The target was the Co2+/Mg2+ efflux protein ApaG, from Bacteroidota.

Target sequence: MPMTSDLSSKVTEGIRVNVRCTYVHDESSPRHHYFLFAYKISIINESPFPVQLLRRCWHITDGYGQKREVKGKGVIGKQPHIPPGQSHEYVSGVDFTGPIGRMQGHYIMKRTTDNSLLKVEIPPFVLCYPFLNN

Starting nanobody, numbered sequentially like the target: EVQLVESGGGQVETGGSLRLSCQASGSTYRINHMAWFRQRPGKEREFVATINMRLGLITYGSSVKGRFTISRDNAKSTVYLQMNSLKPEDTAVYYCYAEDYYDDSWGQGTQVTVSS

Structure prediction before any mutation:
Amino acid sequence: MPMTSDLSSKVTEGIRVNVRCTYVHDESSPRHHYFLFAYKISIINESPFPVQLLRRCWHITDGYGQKREVKGKGVIGKQPHIPPGQSHEYVSGVDFTGPIGRMQGHYIMKRTTDNSLLKVEIPPFVLCYPFLNN
Amino acid sequence: EVQLVESGGGQVETGGSLRLSCQASGSTYRINHMAWFRQRPGKEREFVATINMRLGLITYGSSVKGRFTISRDNAKSTVYLQMNSLKPEDTAVYYCYAEDYYDDSWGQGTQVTVSS
């Protein structure tokens, strides 16, 4: 899947979150106000401690200012363990009724060695329909 | 909110096949992912397969890759799990899972028993 956006990246306490996104042409319908995007998340544990992803929290805003909050356990039903030096990747989708949206948020993770919790930030990123005239 | 109903479980001999179905009802237009999990006797619930209902992306658990196939029928808001070459260690309660924008939903589960 070709990714047309720049990489967005943020590190929280040694946990790196990378995001790339793309517009999904074949599953979108701009004439019917349906703009589908895919985003690929890479979570890289650059810390010396094993972590487990427990929960996700997303704040999603469209270009008209409408807001959605998504909270839940894990990602795609999983609560992956990520040992030091390892990573977890997944792809998910988001749709908007307009050609532009914005996402940001965080994961709640656990250091399994001492059961402490981390709020791992997701870098803010913009999802933009590529045929929009400026 | 989304309700999930599994069907297709039952008893089958080693090497046999079963096809599970999970039909979603309610606010199904917001479903992003559907998946199958299972809980084997004395074990924690484990991942079997997932499909992104919008993108069509599929991922399998390592113990079932090559033997199980997940598929979808978006018009019926239904996912299927075709289970081939079944082994006694596939004996479990199989749960359907759906993730939407707001909530995670779980089915009640369907028993699959693979006899020697």

All structures here were modelled, so every effect on binding is a prediction rather than a measurement.

The first variant, Asn32Leu/Tyr101Arg, changed CDR1 and CDR3 of the nanobody. The starting design had no reliable pose, so neither original residue had contacts to assign. Predicted affinity went down, and the start remained the running best. The variant could not be placed reliably either, leaving no structural explanation.

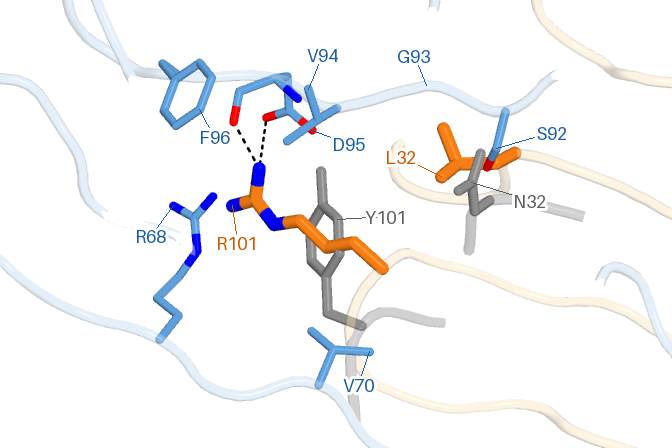
Asn32Leu/Tyr101Arg near target Arg68 and Ser92 to Phe96, with old side chains gray, new ones orange and target residues blue. Only one of the repeated predictions is pictured each time, with dashes for its possible hydrogen bonds; the text goes by what most predictions agree on, which may be fewer bonds.

Arg54Phe/Tyr101Arg/Asp103Gly changed CDR2 and CDR3 of the same unplaced starting design. The model suggested that this left affinity far higher than before, and it became the running best. In the pose that emerged, Phe54 lay against target Leu36 and Gly93. Arg101 formed a salt bridge with target Asp95 and a hydrogen bond to its backbone, despite resting against the like-charged target Arg68. Gly103 only grazed target Arg56 and Val70. A ring on a nonpolar patch and a charge pair plausibly anchored the binder together, though Tyr101Arg had not sufficed alongside Asn32Leu.

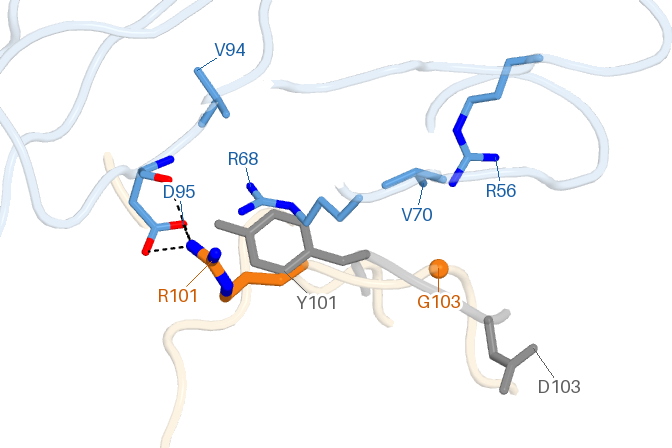
Tyr101Arg and Asp103Gly with target Arg56, Arg68, Val70 and Asp95.

His33Tyr/Leu55Ile altered a CDR1 histidine that contacted target Ile76 and hydrogen-bonded to target Ser92, and a CDR2 leucine that lay against target Met1, Val24 and Ala38. This variant was predicted to lose a great deal of affinity. Tyr33 kept both neighbors but hydrogen-bonded to the backbone of target Val91 instead, while Ile55 merely brushed Met1. Binder Glu99 traded its salt bridge with target Arg56 for a hydrogen bond to Ser92, and binder Arg30 and Phe37 left target Tyr34 and Lys78, respectively. The larger ring or the beta-branched isoleucine may have shifted the whole fit.

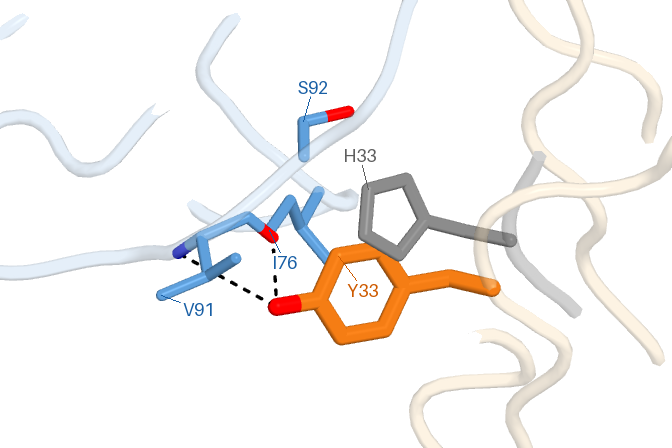
His33Tyr with target Ile76, Val91 and Ser92.

His33Lys/Tyr97Thr replaced the same histidine along with a CDR3 tyrosine that rested on target Ile76 and Gly77. With these mutations, the modelled binder held the target much less firmly. No dependable pose remained. Both rings that met Ile76 were gone, and I suspect a flexible lysine and a short threonine could not cover that hydrophobic side chain.

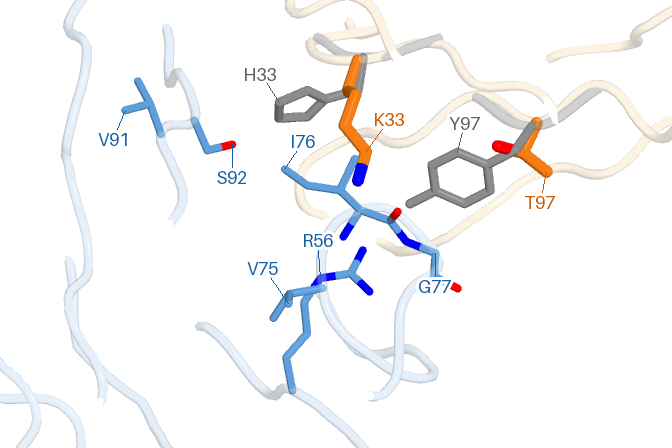
His33Lys/Tyr97Thr laid onto the earlier pose, with target Ile76, Gly77, Val91 and Ser92.

Phe54Trp/Arg101Asp changed the binder's ring on target Leu36 and Gly93 and its partner for target Asp95. I'd call it a heavy loser for predicted binding. The model no longer settled on a pose. An aspartate would be expected to repel Asp95, and tryptophan may have been too bulky, but the two effects could not be separated.

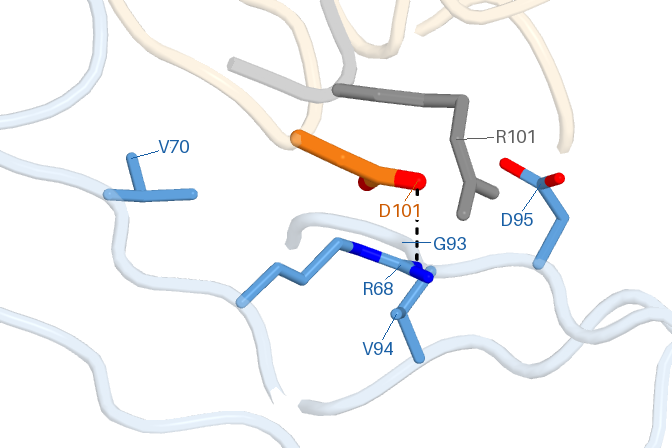
Arg101Asp with target Arg68, Val94 and Asp95.

In Asn52Leu/Leu57Val/Asp104Gln, the original CDR2 asparagine skimmed target Val91 to Gly93, the leucine contacted target Val91, and the CDR3 aspartate formed a salt bridge with target Arg56. Predicted affinity for the variant fell. Leu52 settled against Val91 and Ser92, but Val57 made no lasting contact and Gln104 offered Arg56 only a hydrogen bond. Binder Asn32 also lost its hydrogen bond to target Ser92, and binder Leu55 left target Ala38. The new packing apparently did not pay for these losses.

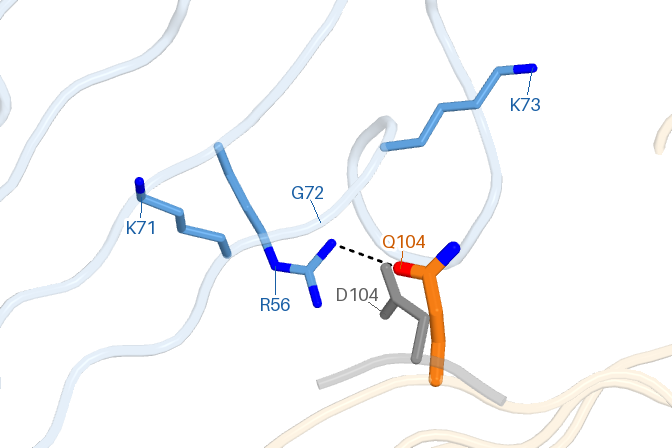
Asp104Gln with target Arg56 and Lys71 to Lys73.

Phe54Tyr/Tyr97Asp made the binder more polar where it met target Leu36 and Gly93, and target Ile76 and Gly77. The model suggested that affinity ended up far lower than before. There was no trustworthy pose to inspect. A carboxylate against Ile76 would be costly, as would a buried hydroxyl at position 54 without a partner, so either could have been responsible.

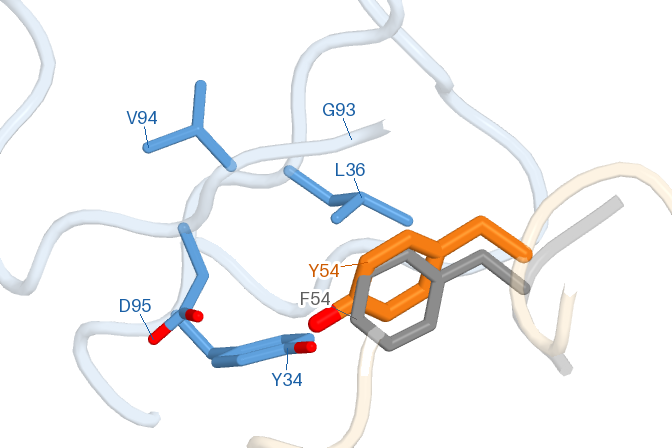
Phe54Tyr with target Tyr34, Leu36 and Gly93.

His33Phe/Phe54Met replaced the binder's histidine at target Ile76 and Ser92 and its phenylalanine at target Leu36 and Gly93. The variant lost much of its computed affinity and could not be placed with confidence. Hydrophobicity alone seemed insufficient: phenylalanine lacks histidine's polar ring atoms, and methionine lacks a rigid, flat face.

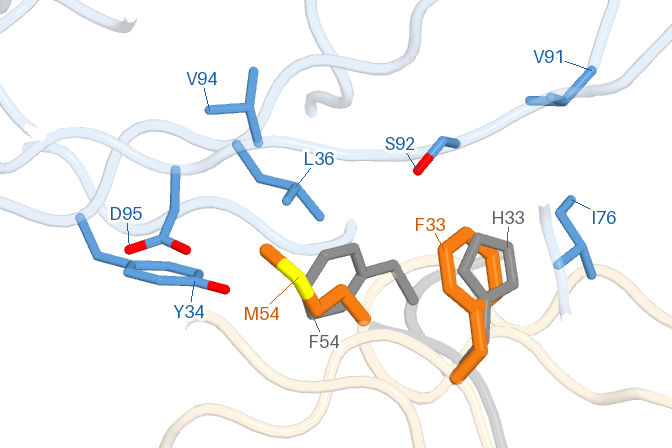
His33Phe/Phe54Met with target Leu36, Ile76, Val91 and Ser92.

Tyr97Leu/Tyr102Pro/Gly103Leu lay entirely in CDR3. Tyr97 covered target Ile76 and Gly77, whereas Tyr102 only brushed target Glu69 and Val70, and Gly103 target Arg56 and Val70. With these changes, the binder was predicted to hold the target far less firmly. Its pose became uncertain. Besides the loss of the ring at 97, adding proline and removing glycine may have distorted the loop that presented Arg101.

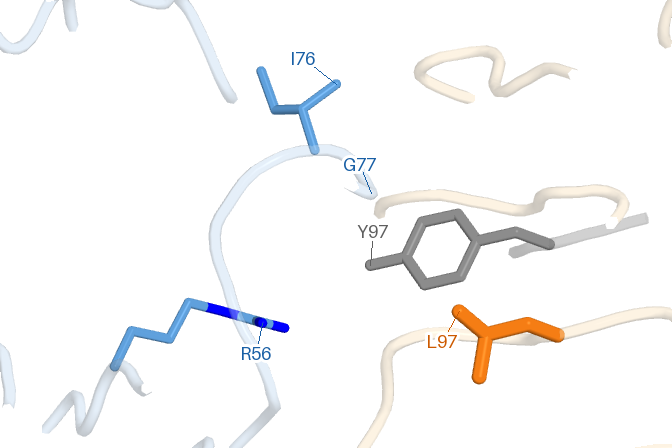
Tyr97Leu with target Arg56, Ile76 and Gly77.

Leu57Val/Arg101Lys/Tyr102Leu altered the binder's contact with target Val91, its arginine between target Arg68 and Asp95, and its light touch on target Glu69 and Val70. I'd call this one a loser for modelled binding, by a wide margin. Lys101 kept the salt bridge and stayed close to Arg68, but lost the packing on Asp95 and the hydrogen bond to its backbone. Val57 again fell short of the target, and Leu102 made only glancing contact. Charge alone may not replace arginine's broad guanidinium group, although the other mutations could share the blame.

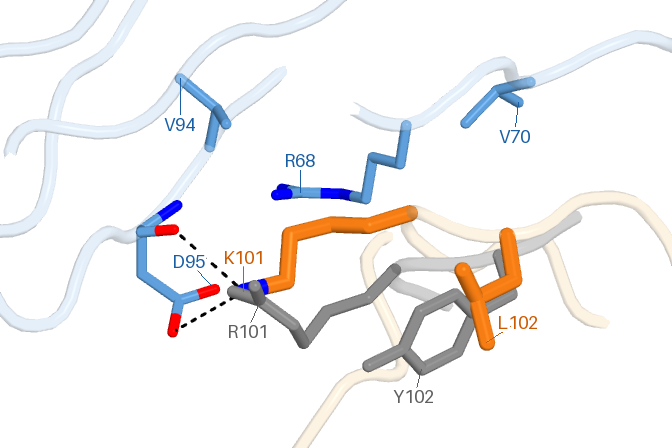
Arg101Lys and Tyr102Leu with target Arg68, Val70 and Asp95.

Arg30Val/Asn32Gln/Tyr97Val combined CDR1 and CDR3 mutations. Arg30 lay on target Tyr34, Asn32 hydrogen-bonded to target Ser92 and the Gly93 backbone, and Tyr97 covered target Ile76 and Gly77. Predicted affinity dropped sharply, and no convincing pose survived. The valines probably lacked reach, while glutamine's extra methylene may have carried the amide past its partners.

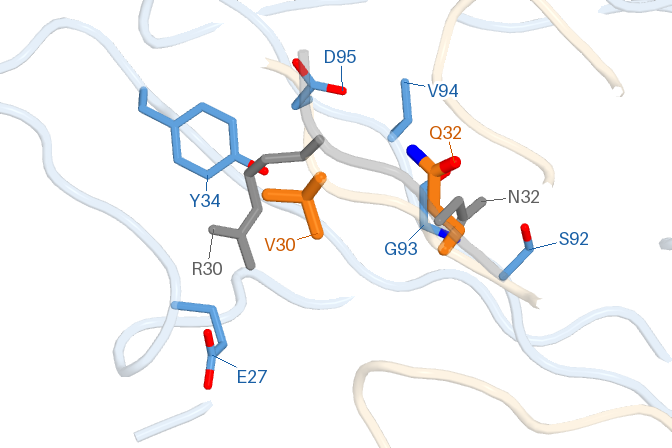
Arg30Val and Asn32Gln with target Tyr34, Ser92, Gly93 and Asp95.

Tyr29Ser/Asp100Ser changed a CDR1 tyrosine that just reached target Asp95 and a CDR3 aspartate with no persistent contact. The model suggested that this left affinity higher than before, and it became the running best. Ser29 hydrogen-bonded through its backbone to target Tyr34, while Ser100 stayed free of the target. Binder Phe54 spread onto target Glu27, Ala38 and Ser92, although binder Asn32 and His33 lost their hydrogen bonds to Ser92 and binder Leu55 left target Val24. Shedding peripheral bulk or charge may have let the loops reseat, but these mixed changes did not clearly explain the gain.

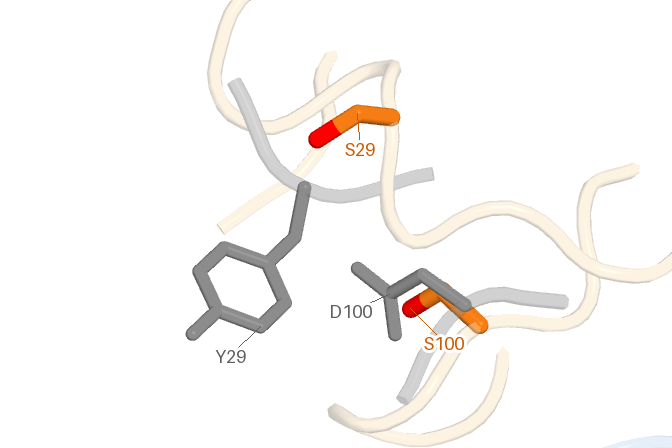
Tyr29Ser/Asp100Ser, with the old binder laid onto the new pose and no target residue near enough to draw.

Met34Ile/Tyr97Phe altered a CDR1 methionine that made no stable target contact and the tyrosine on target Ile76 and Gly77, which by now also hydrogen-bonded to the Gly77 backbone. The variant gained predicted affinity and took over as the running best. Phe97 kept the packing without the hydrogen bond, suggesting that the ring mattered more than the hydroxyl. Ile34 made no stable contact either, though it may have acted through the nanobody's core. Binder Asn32 regained its bond to target Ser92, and binder Arg101 moved away from target Arg68 to contact target Val94 and hydrogen-bond to target Tyr34, probably easing repulsion.

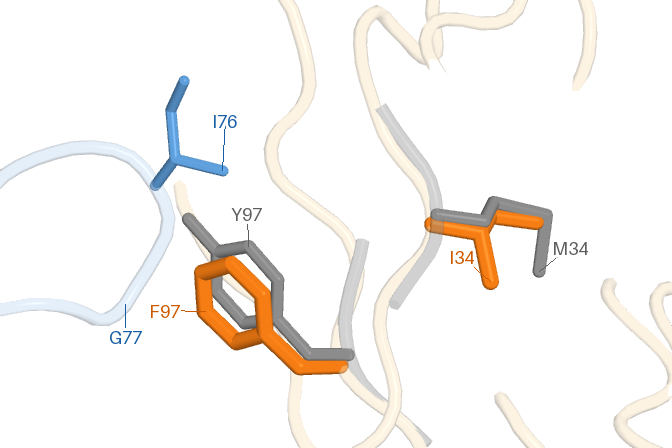
Met34Ile/Tyr97Phe with target Ile76 and Gly77.

Arg30Ile/Glu99Gly/Arg101Lys replaced two binder arginines, both now salt-bridged to target Asp95 and touching target Tyr34, and the glutamate that hydrogen-bonded to target Ser92. With these mutations, the binder's computed hold on the target was much weaker. The pose was no longer well defined. A lone lysine presumably could not stand in for that polar network.

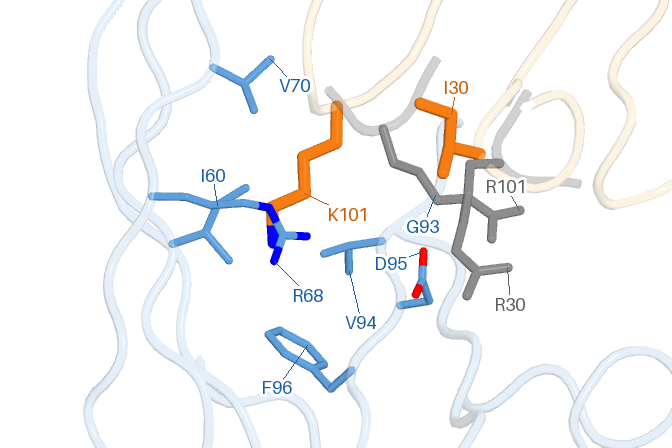
Arg30Ile and Arg101Lys laid onto the earlier pose, with target Arg68, Val94 and Asp95.

Phe54Arg/Phe97Tyr/Glu99Gln restored two starting residues and neutralized the binder's glutamate at target Ser92. Phe54 had been lying across target Val24, Leu36, Ala38, Ser92 and Gly93, and Phe97 on target Ile76 and Gly77. I'd call it a major loser for predicted binding. No reliable pose was found. Tyr97 had been tolerated before and glutamine can still hydrogen-bond, so I suspect chiefly the charged arginine on a largely nonpolar patch, though this was not isolated.

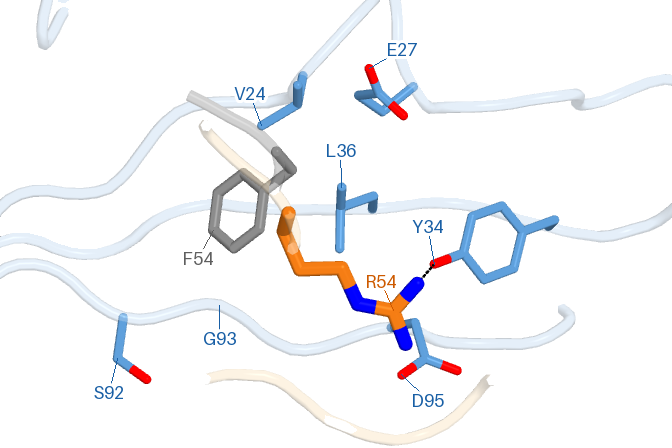
Phe54Arg with target Val24, Leu36, Ser92 and Gly93.

The best design overall carried Tyr29Ser/Met34Ile/Arg54Phe/Tyr97Phe/Asp100Ser/Tyr101Arg/Asp103Gly. It had a confidently modelled interface and was predicted to bind far better than the start.

Final sequence: EVQLVESGGGQVETGGSLRLSCQASGSTSRINHIAWFRQRPGKEREFVATINMFLGLITYGSSVKGRFTISRDNAKSTVYLQMNSLKPEDTAVYYCFAESRYGDSWGQGTQVTVSS

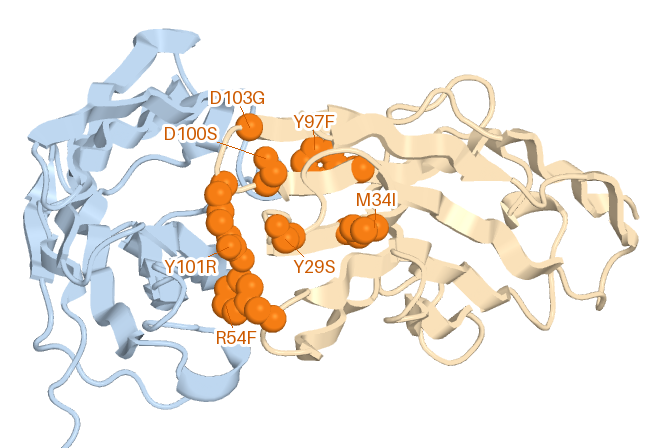
The final complex, with the target pale blue, the binder pale orange and side chains that differ from the start as orange spheres.

The predictions favored a binder that combined aromatic packing with polar contacts along the target strand from Val91 to Asp95. Phenylalanine at binder position 54 suited the patch around target Leu36 and Gly93. Phe97 and His33 covered target Ile76, with framework Phe37 and Phe47 alongside on target Lys78. Binder Asn32, His33 and Glu99 supplied hydrogen bonds to target Val91, Ser92 and Gly93. Arginines at binder positions 30 and 101 paired with target Asp95, and binder Asp104 with target Arg56. Small residues at binder positions 29, 100 and 103 accompanied the gains.

The predictions disfavored variants that replaced Phe54 or His33, removed the ring at 97, shortened Leu57, neutralized Asp104, or put lysine or aspartate in place of Arg101. Since every variant combined mutations, these preferences are inferences from the pattern across variants.